# Designing a minibinder for a DUF3263 protein, step by step

The target is a DUF3263 domain-containing protein from Actinomycetes.

Target sequence: MQAAQPLPPEEPGRTSTPAAELSDRDRRILRFEQGWWRHPGAKEEAIRAEFGLSSTRYYQILNRLIDSDAALITDPMLVRRLRRLREQRRAARSGRRDRNEE

Starting binder: SVDELLKGKDEVLAMAKKVDKELYEILDDIFSAGERYKKNEGNEKKQKKAIKEMDELREDLLKDYGIDIPGQFGKEQIETLKKSIENLKNQ

Backbone model:
Amino acid sequence: MQAAQPLPPEEPGRTSTPAAELSDRDRRILRFEQGWWRHPGAKEEAIRAEFGLSSTRYYQILNRLIDSDAALITDPMLVRRLRRLREQRRAARSGRRDRNEE
Amino acid sequence: SVDELLKGKDEVLAMAKKVDKELYEILDDIFSAGERYKKNEGNEKKQKKAIKEMDELREDLLKDYGIDIPGQFGKEQIETLKKSIENLKNQ
Repeated sequence: MQAAQPLPPEEPGRTSTPAAELSDRDRRILRFEQGWWRHPGAKEEAIRAEFGLSSTRYYQILNRLIDSDAALITDPMLVRRLRRLREQRRAARSGRRDRNEE
Repeated sequence: SVDELLKGKDEVLAMAKKVDKELYEILDDIFSAGERYKKNEGNEKKQKKAIKEMDELREDLLKDYGIDIPGQFGKEQIETLKKSIENLKNQ
């Protein structure tokens, strides 16, 4: 039985923007972000298994990646969603600060 | 030991400010929640609220900056924070 694994890039003749192509790992990270939400501990284990990375290093890479033009061009809906989630965390922090200033 | 912890917190906040305002605010909020936890000894509801806020901020710190701080805050966590922030500055 074959496990479902990400395939390598399949379009080698692609005429893309010259300065901003994503690495294979970057593409796999974006795809990985589409699917994992059940438990924080399970995501940490999957990150290590899939990428060989600590969560610390993974999120450092992810944050740089979603701020890149290359990622935005490659998957704009996902990148905009991830940026929005980051902004929502910021907004929630601001709301907590307001409530704690009694 | 208390003096050591306060100095470590001040150093962490100074380092975070050099990275950006948002990192400073997350860490400042974590430290403020810790102070509310200590101030509210005997008030279980307020202490649980402070712990929940610290846990939420720890998750934000990991997701937004790739900094992971286990559990409780003490001098080991302060030293881990300093190292993590220094690594961000070298990006």

The structures and outcomes described here are all computed predictions, not measurements.

## Helix 3 and its helix 2 neighbours

Step 1. If E53Q were made, would binding to the target suffer?

Prediction: No, it would hold about steady. Glu53, on the binder's third helix, hydrogen-bonds to the target's Asn100. Neutral Gln53 finds no lasting partner, while the binder's Glu25 settles against target Arg97. The hydrogen bond may be dispensable, or the new contact may offset its loss. The starting sequence remains the working design.

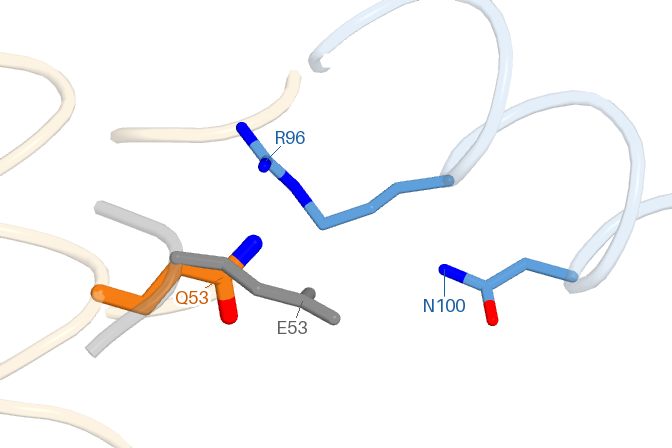
E53Q near target Arg96 and Asn100, with the old side chain in gray, the new one in orange and target residues in blue. In every panel, a dashed line is a polar contact in that particular model; the text follows the consensus of the predictions, so the two can differ.

Step 2. Does D60H sacrifice binding strength?

Prediction: Yes, a great deal. The binder's Asp60 lies against target Arg89 and Arg93 and forms salt bridges with Arg93 and Arg96. With histidine, the binder can no longer be placed reliably. A bulky, mostly neutral ring is probably a poor substitute for a compact negative charge among arginines, and Asp60 stays.

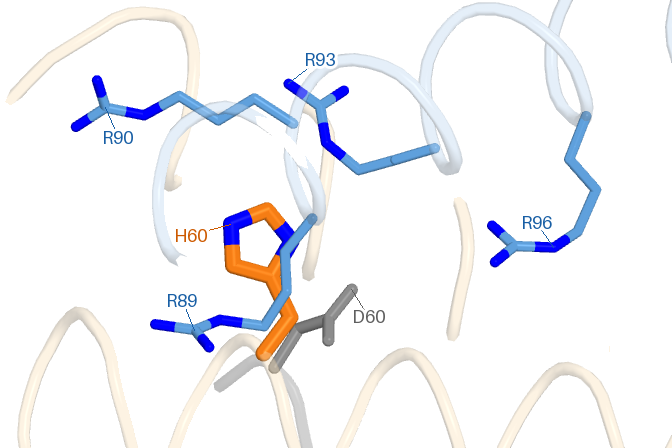
D60H beside target Arg89, Arg90, Arg93 and Arg96.

Step 3. Is this binder improved by E25D with L62R?

Prediction: It appears not; binding worsens. In the working design, Glu25 only grazes target Arg97, while Leu62 rests on target Ser55 and Tyr59. The variant's position is uncertain, and the pair is dropped. Trading a hydrophobic side chain for a charged one beside the tyrosine could be costly, though neither mutation is tested alone.

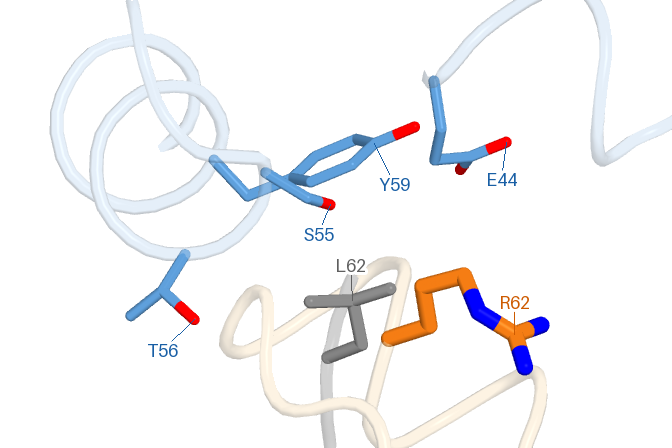
L62R with target Glu44, Ser55, Thr56 and Tyr59.

Step 4. Would you expect K63H to loosen this binder's hold on the target?

Prediction: Yes, it loosens sharply. The binder's Lys63 lies along target Tyr59 and the similarly charged Arg89, and its backbone hydrogen-bonds to target Asn63. Histidine should ease the repulsion, yet it gives no dependable bound structure and is set aside. Its rigid ring may fit less well than lysine's flexible hydrocarbon stem.

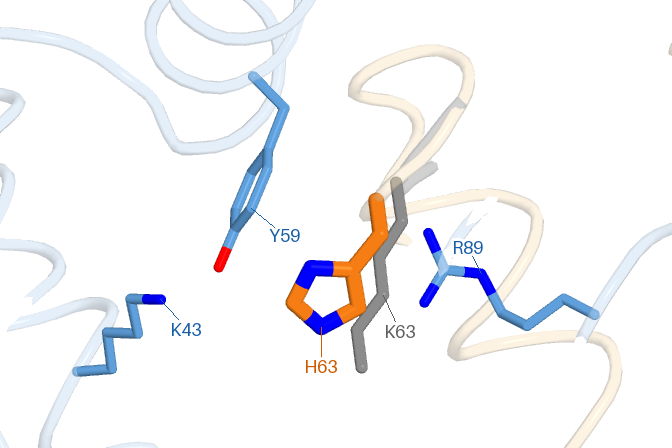
K63H near target Lys43, Tyr59 and Arg89.

Step 5. Is the effect of R36K with K63E on affinity enhancing, neutral or detrimental?

Prediction: Detrimental. The binder's Arg36 only brushes target Asn100, and lysine keeps its charge, so suspicion falls on position 63. Glutamate could in principle attract target Arg89, but it offers less nonpolar surface to target Tyr59. The complex is too uncertain to confirm this, and neither mutation is kept.

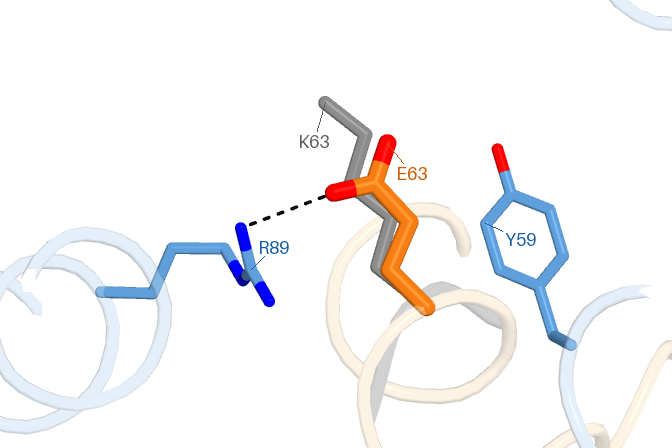
K63E beside target Tyr59 and Arg89.

Step 6. If R36E and D64N were made, would binding suffer?

Prediction: Yes, severely. The binder's Asp64 forms salt bridges with target Arg89 and Arg93, touches Arg86 and makes a backbone hydrogen bond to Asn63. Asparagine keeps the shape but loses the charge, and the variant has no clear docking position. That loss is a plausible cause, although the charge reversal at the binder's peripheral Arg36 may contribute. Both are discarded.

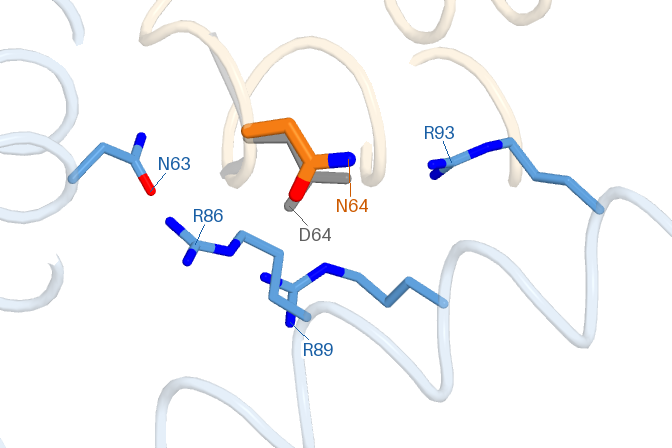
D64N, overlaid on the working design's pose, with target Asn63, Arg86, Arg89 and Arg93.

Step 7. Does I26K with D60E sacrifice binding strength?

Prediction: Yes, heavily. The binder's Ile26 and Asp60 both meet target Arg93. Lysine would bring a positive charge up to that arginine, while the longer glutamate could misalign the salt bridges of position 60. Either might be responsible, and there is no trustworthy model of the new contacts. The working design is still the starting sequence.

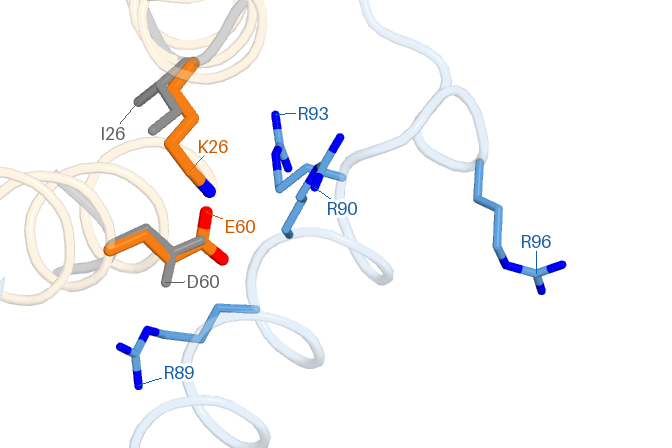
D60E and I26K around target Arg89, Arg90, Arg93 and Arg96.

## The end of helix 3 and the adjoining loop

Step 8. Is this binder improved by G66A?

Prediction: It appears so, by a wide margin. Gly66, in the binder's loop, only skims target Thr56, Tyr59, Gln60 and Asn63, whereas alanine nestles against Tyr59 and Gln60. Its methyl group probably fills a small gap and may also stiffen the loop. Elsewhere, binder Glu25 gains contact with target Arg97, and binder Asp68 moves near the likewise negative target Glu44. G66A joins the working design.

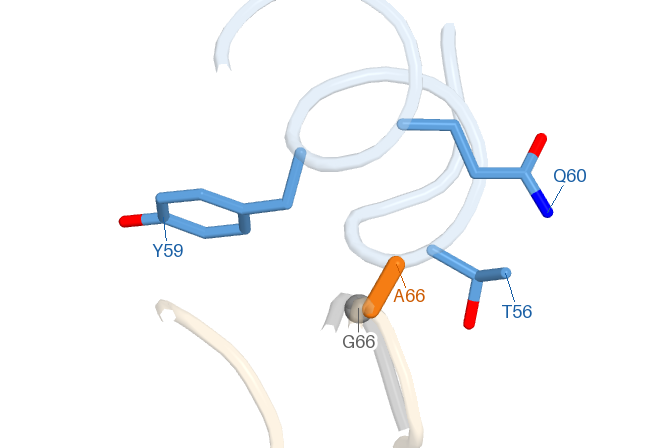
G66A with target Thr56, Tyr59 and Gln60.

Step 9. Would you expect D68T to loosen the binder's hold?

Prediction: Yes, greatly. Threonine removes the like-charge pairing between binder Asp68 and target Glu44, which sounds helpful, yet no convincing complex emerges. The contacts do not explain this. Aspartate may help shape the loop, and it stays.

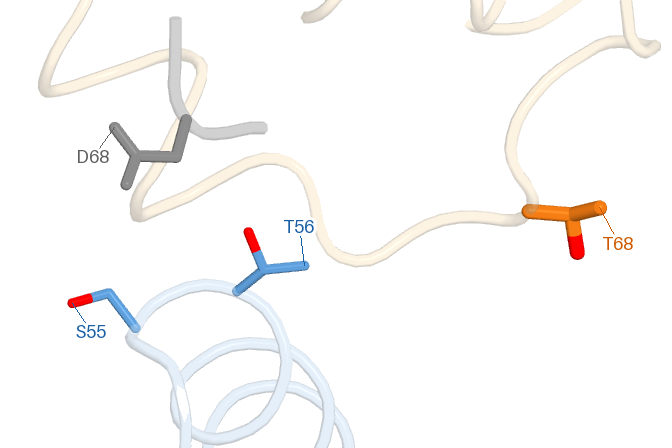
D68T, overlaid on the working design's pose, near target Ser55 and Thr56.

Step 10. How would you classify the effect of A14E with K63I on affinity: enhancing, neutral or detrimental?

Prediction: Enhancing. The binder's Ile63 keeps lysine's contacts with target Tyr59 and Arg89, and the backbone hydrogen bond to Asn63, without the charge repulsion. Since the histidine and glutamate variants fare poorly, an aliphatic surface seems to matter as well as losing the positive charge. Binder position 14, on helix 1, has no stable contact before or after, though an indirect contribution cannot be excluded. Both mutations carry forward.

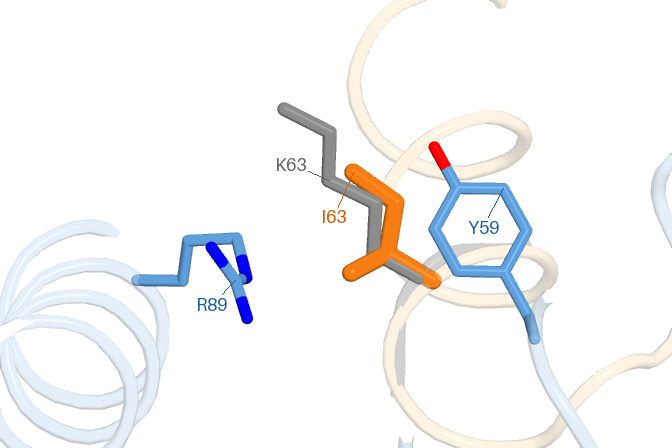
K63I beside target Tyr59 and Arg89.

## Helix 2 and the loop

Step 11. If D29W and A66S were made, would binding suffer?

Prediction: Yes, badly. The binder's Trp29 spreads across target Arg93, Arg96 and Arg97 but gives up aspartate's salt bridge to Arg97, and binder Glu25 loses its packing there too. Ser66 keeps alanine's contacts and adds a hydrogen bond to the backbone of target Gln60. Extra contacts do not guarantee a better result. This step cannot divide the blame, and both mutations are dropped.

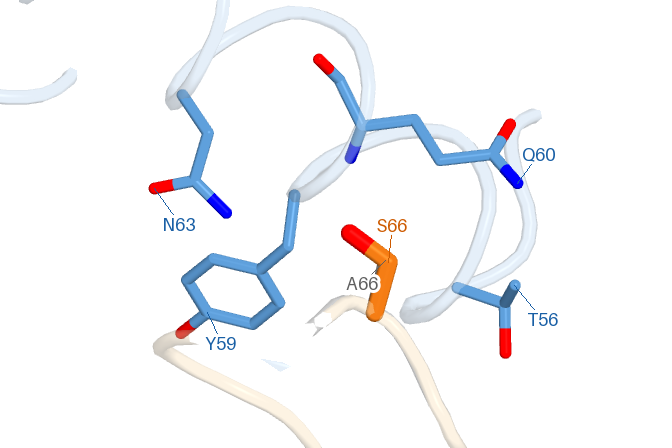
A66S with target Thr56, Tyr59, Gln60 and Asn63.

Step 12. Does E25R with P70K sacrifice binding strength?

Prediction: No, strength improves. Where the binder's Pro70 has no regular partner, Lys70 forms a salt bridge with target Glu44. Binder Arg25 still lies against target Arg97, but brings a like charge and loses Glu25's backbone hydrogen bond. A salt bridge from binder Asp28 to that arginine also disappears. The new loop contact plausibly outweighs these costs, although only the pair is tested. Both enter the working design.

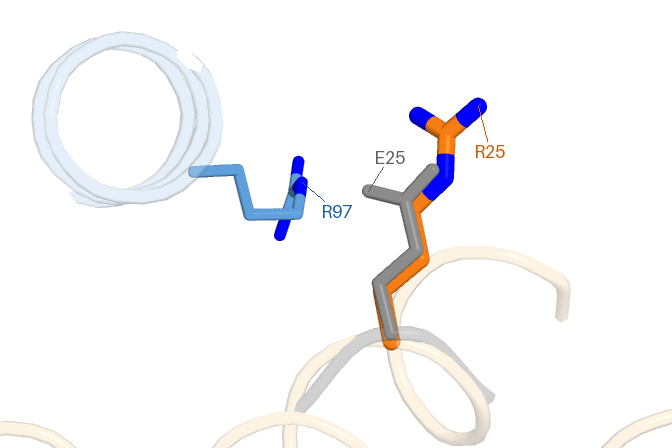
E25R next to target Arg97.

## Along the target's arginine-rich helix

Step 13. Is this binder improved by E22R?

Prediction: It appears not; binding worsens markedly. The binder's Glu22 leans on target Arg90 and forms a salt bridge with Arg93. Arg22 still touches Arg90, now positive against positive, and the bridge is gone. Binder Ile26 and Asp64 also lose their interactions with target Arg93, as does binder Glu53 with target Arg96. The reversal seems to unsettle the surrounding network, and Glu22 stays.

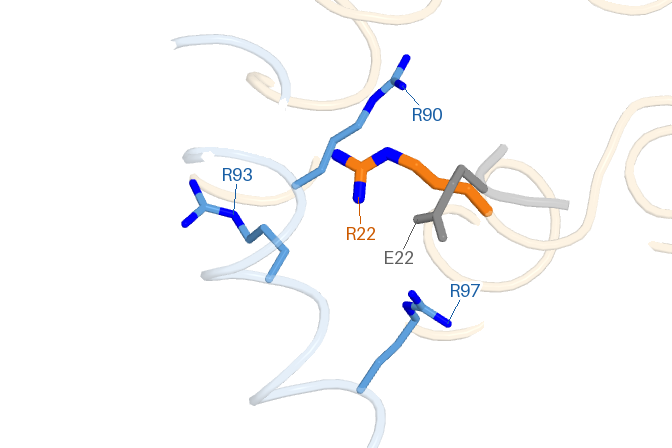
E22R near target Arg90, Arg93 and Arg97.

Step 14. Would you expect L62I with D64E to loosen the hold?

Prediction: Yes, considerably. The binder's Ile62 keeps target Tyr59 but loses Ser55, while its Ala66 gains target Thr56. Glu64 retains the salt bridges to target Arg89 and Arg93 and reaches Arg90 too, but loses the backbone hydrogen bond to Asn63. Both mutations preserve chemical character, so exact length or branching probably matters here. Neither is kept.

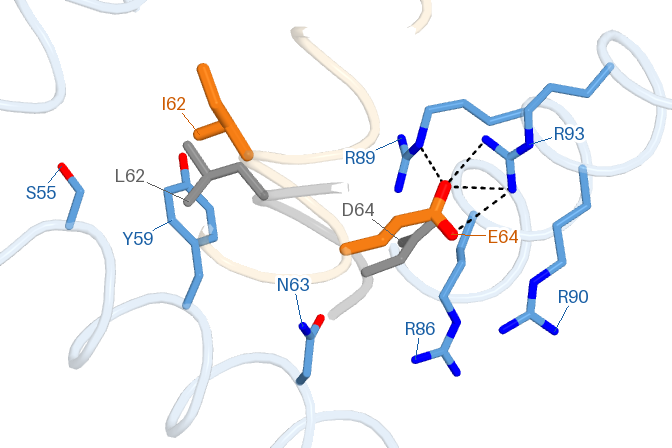
D64E and L62I with target Ser55, Tyr59, Asn63, Arg86, Arg89, Arg90 and Arg93.

Step 15. Is D29K enhancing, neutral or detrimental for affinity?

Prediction: Detrimental. The binder's Asp29 pairs with target Arg97, whereas Lys29 lies against target Arg93 with no salt bridge. Binder Arg25 also slips off Arg97, and binder Glu53 and Glu56 lose their interactions with target Arg96. An acid seems better suited to this positive surface, so the working design is unchanged.

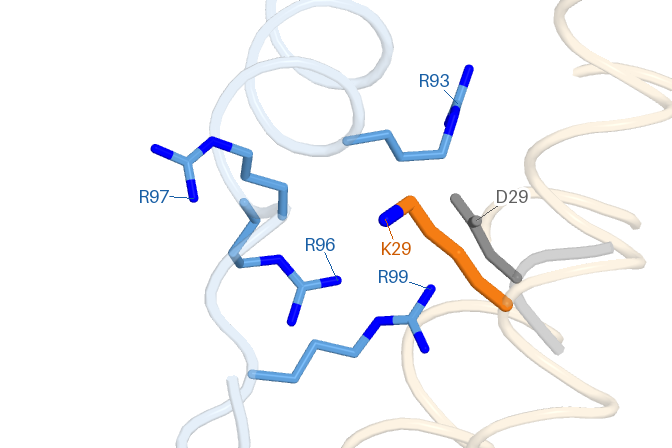
D29K among target Arg93, Arg96, Arg97 and Arg99.

Step 16. If L57A were made, would binding suffer?

Prediction: Yes, it would. The binder's Leu57 presses against target Arg93, while the shorter alanine makes no consistent contact. Binder Glu53 also stops packing against target Arg96. Arginine has a hydrocarbon stem as well as a charged tip, and leucine probably gives it nonpolar support. Leu57 stays.

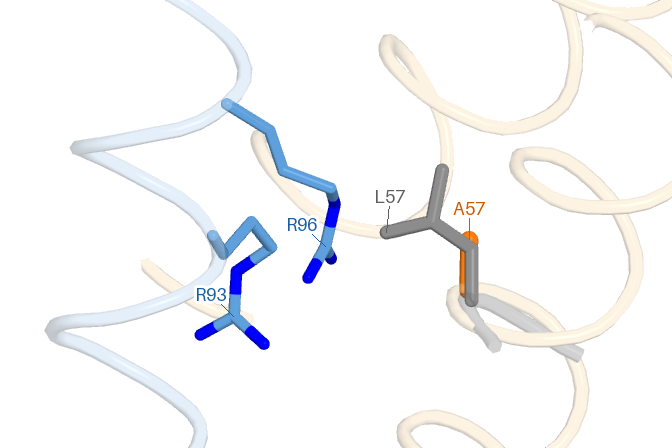
L57A near target Arg93 and Arg96.

Step 17. Does E22Q with A66E sacrifice binding strength?

Prediction: Yes, a lot. Glutamine removes the charge that binder Glu22 offers target Arg93, and glutamate puts a larger, charged group where binder Ala66 meets target Tyr59 and Gln60. Either could do harm, but the bound arrangement is too doubtful to show how. The pair is rejected.

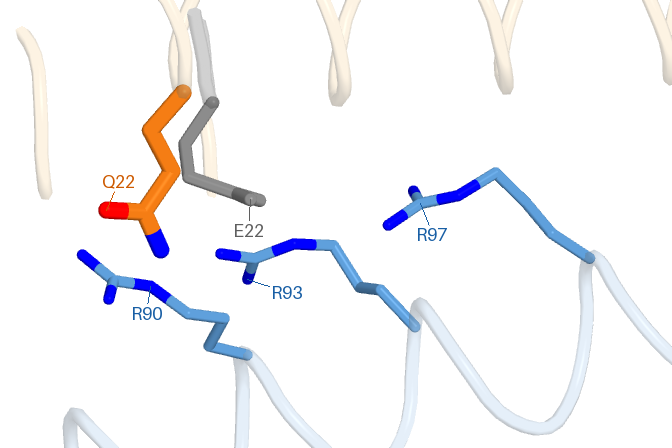
E22Q, overlaid on the working design's pose, with target Arg90, Arg93 and Arg97.

Step 18. Is this binder improved by E22H with E53Y?

Prediction: It appears not; binding is much weaker. The binder's His22 still touches target Arg90, but target Arg93 loses its salt bridges from binder positions 22 and 64. Tyr53 rests on target Arg96 and Asn100 without glutamate's hydrogen bond, and binder Arg25 leaves target Arg97. This fits a need for negative charge at position 22, though tyrosine may add to the damage. Neither mutation carries forward.

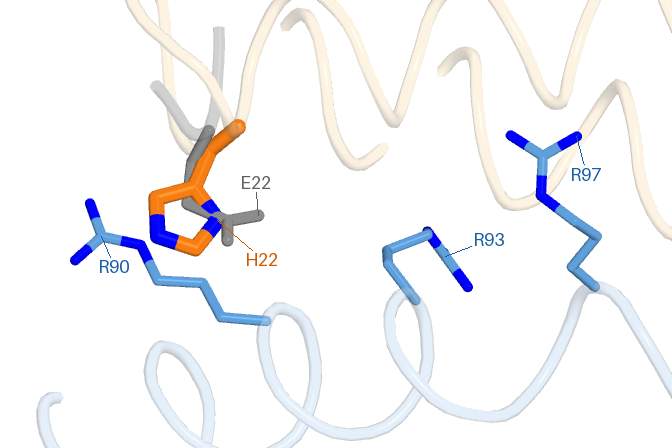
E22H beside target Arg90, Arg93 and Arg97.

## Beside the target's Tyr59 and Gln60

Step 19. Would you expect A66S alone to loosen the hold?

Prediction: Yes, substantially. The binder's Ser66 still meets target Tyr59 and Gln60 and adds Thr56, but binder Asp64 loses its backbone hydrogen bond to target Asn63. A hydroxyl may be costly to bury here, or may nudge the backbone aside. Serine could therefore account for the loss in step 11, leaving the effect of D29W unresolved. Ala66 stays.

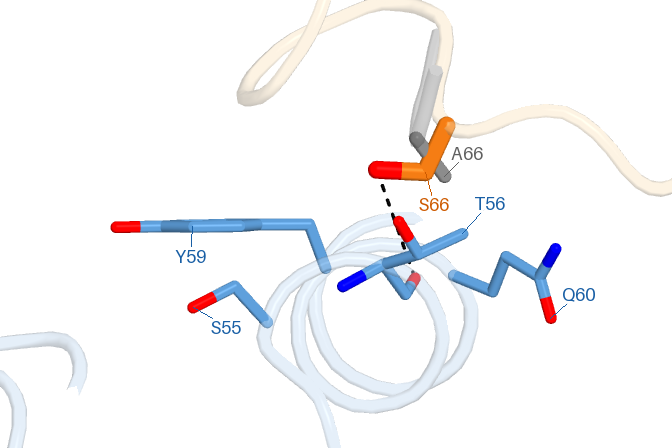
A66S with target Ser55, Thr56, Tyr59 and Gln60.

## The whole interface

The best design carries A14E, E25R, K63I, G66A and P70K, and is predicted, with a confidently modelled interface, to bind far better than the start.

Final binder: SVDELLKGKDEVLEMAKKVDKELYRILDDIFSAGERYKKNEGNEKKQKKAIKEMDELREDLLIDYAIDIKGQFGKEQIETLKKSIENLKNQ

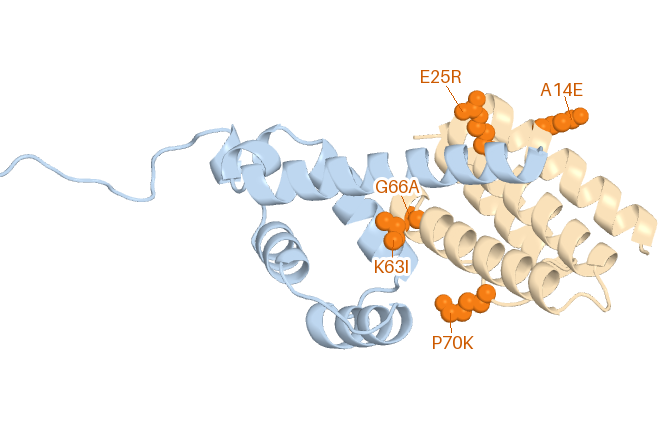
The final complex, with the target in pale blue, the binder in pale orange and side chains that differ from the start as orange spheres.

Against the target's arginine-rich helix, the predictions favor acids: the binder's Glu22, Asp60 and Asp64 converge on target Arg93, and its Asp29 pairs with target Arg97. The binder's Leu57, and probably Ile26, add hydrophobic support, while its Glu53 tolerates glutamine.

Around the target's Tyr59, they favor closely fitted nonpolar side chains: the binder's Leu62, Ile63 and especially Ala66, where both glycine and serine do far worse. Lysine at binder position 70, within reach of target Glu44, also looks useful, although it is tested only alongside E25R.

The predictions argue against neutralizing or reversing the central acids, putting histidine at binder position 63 or a polar group at 66, and replacing the loop's Asp68 with threonine. Even lengthening Asp60 or Asp64 to glutamate looks risky, judging from paired mutations, so the favored binder matches this target in side-chain size as well as charge.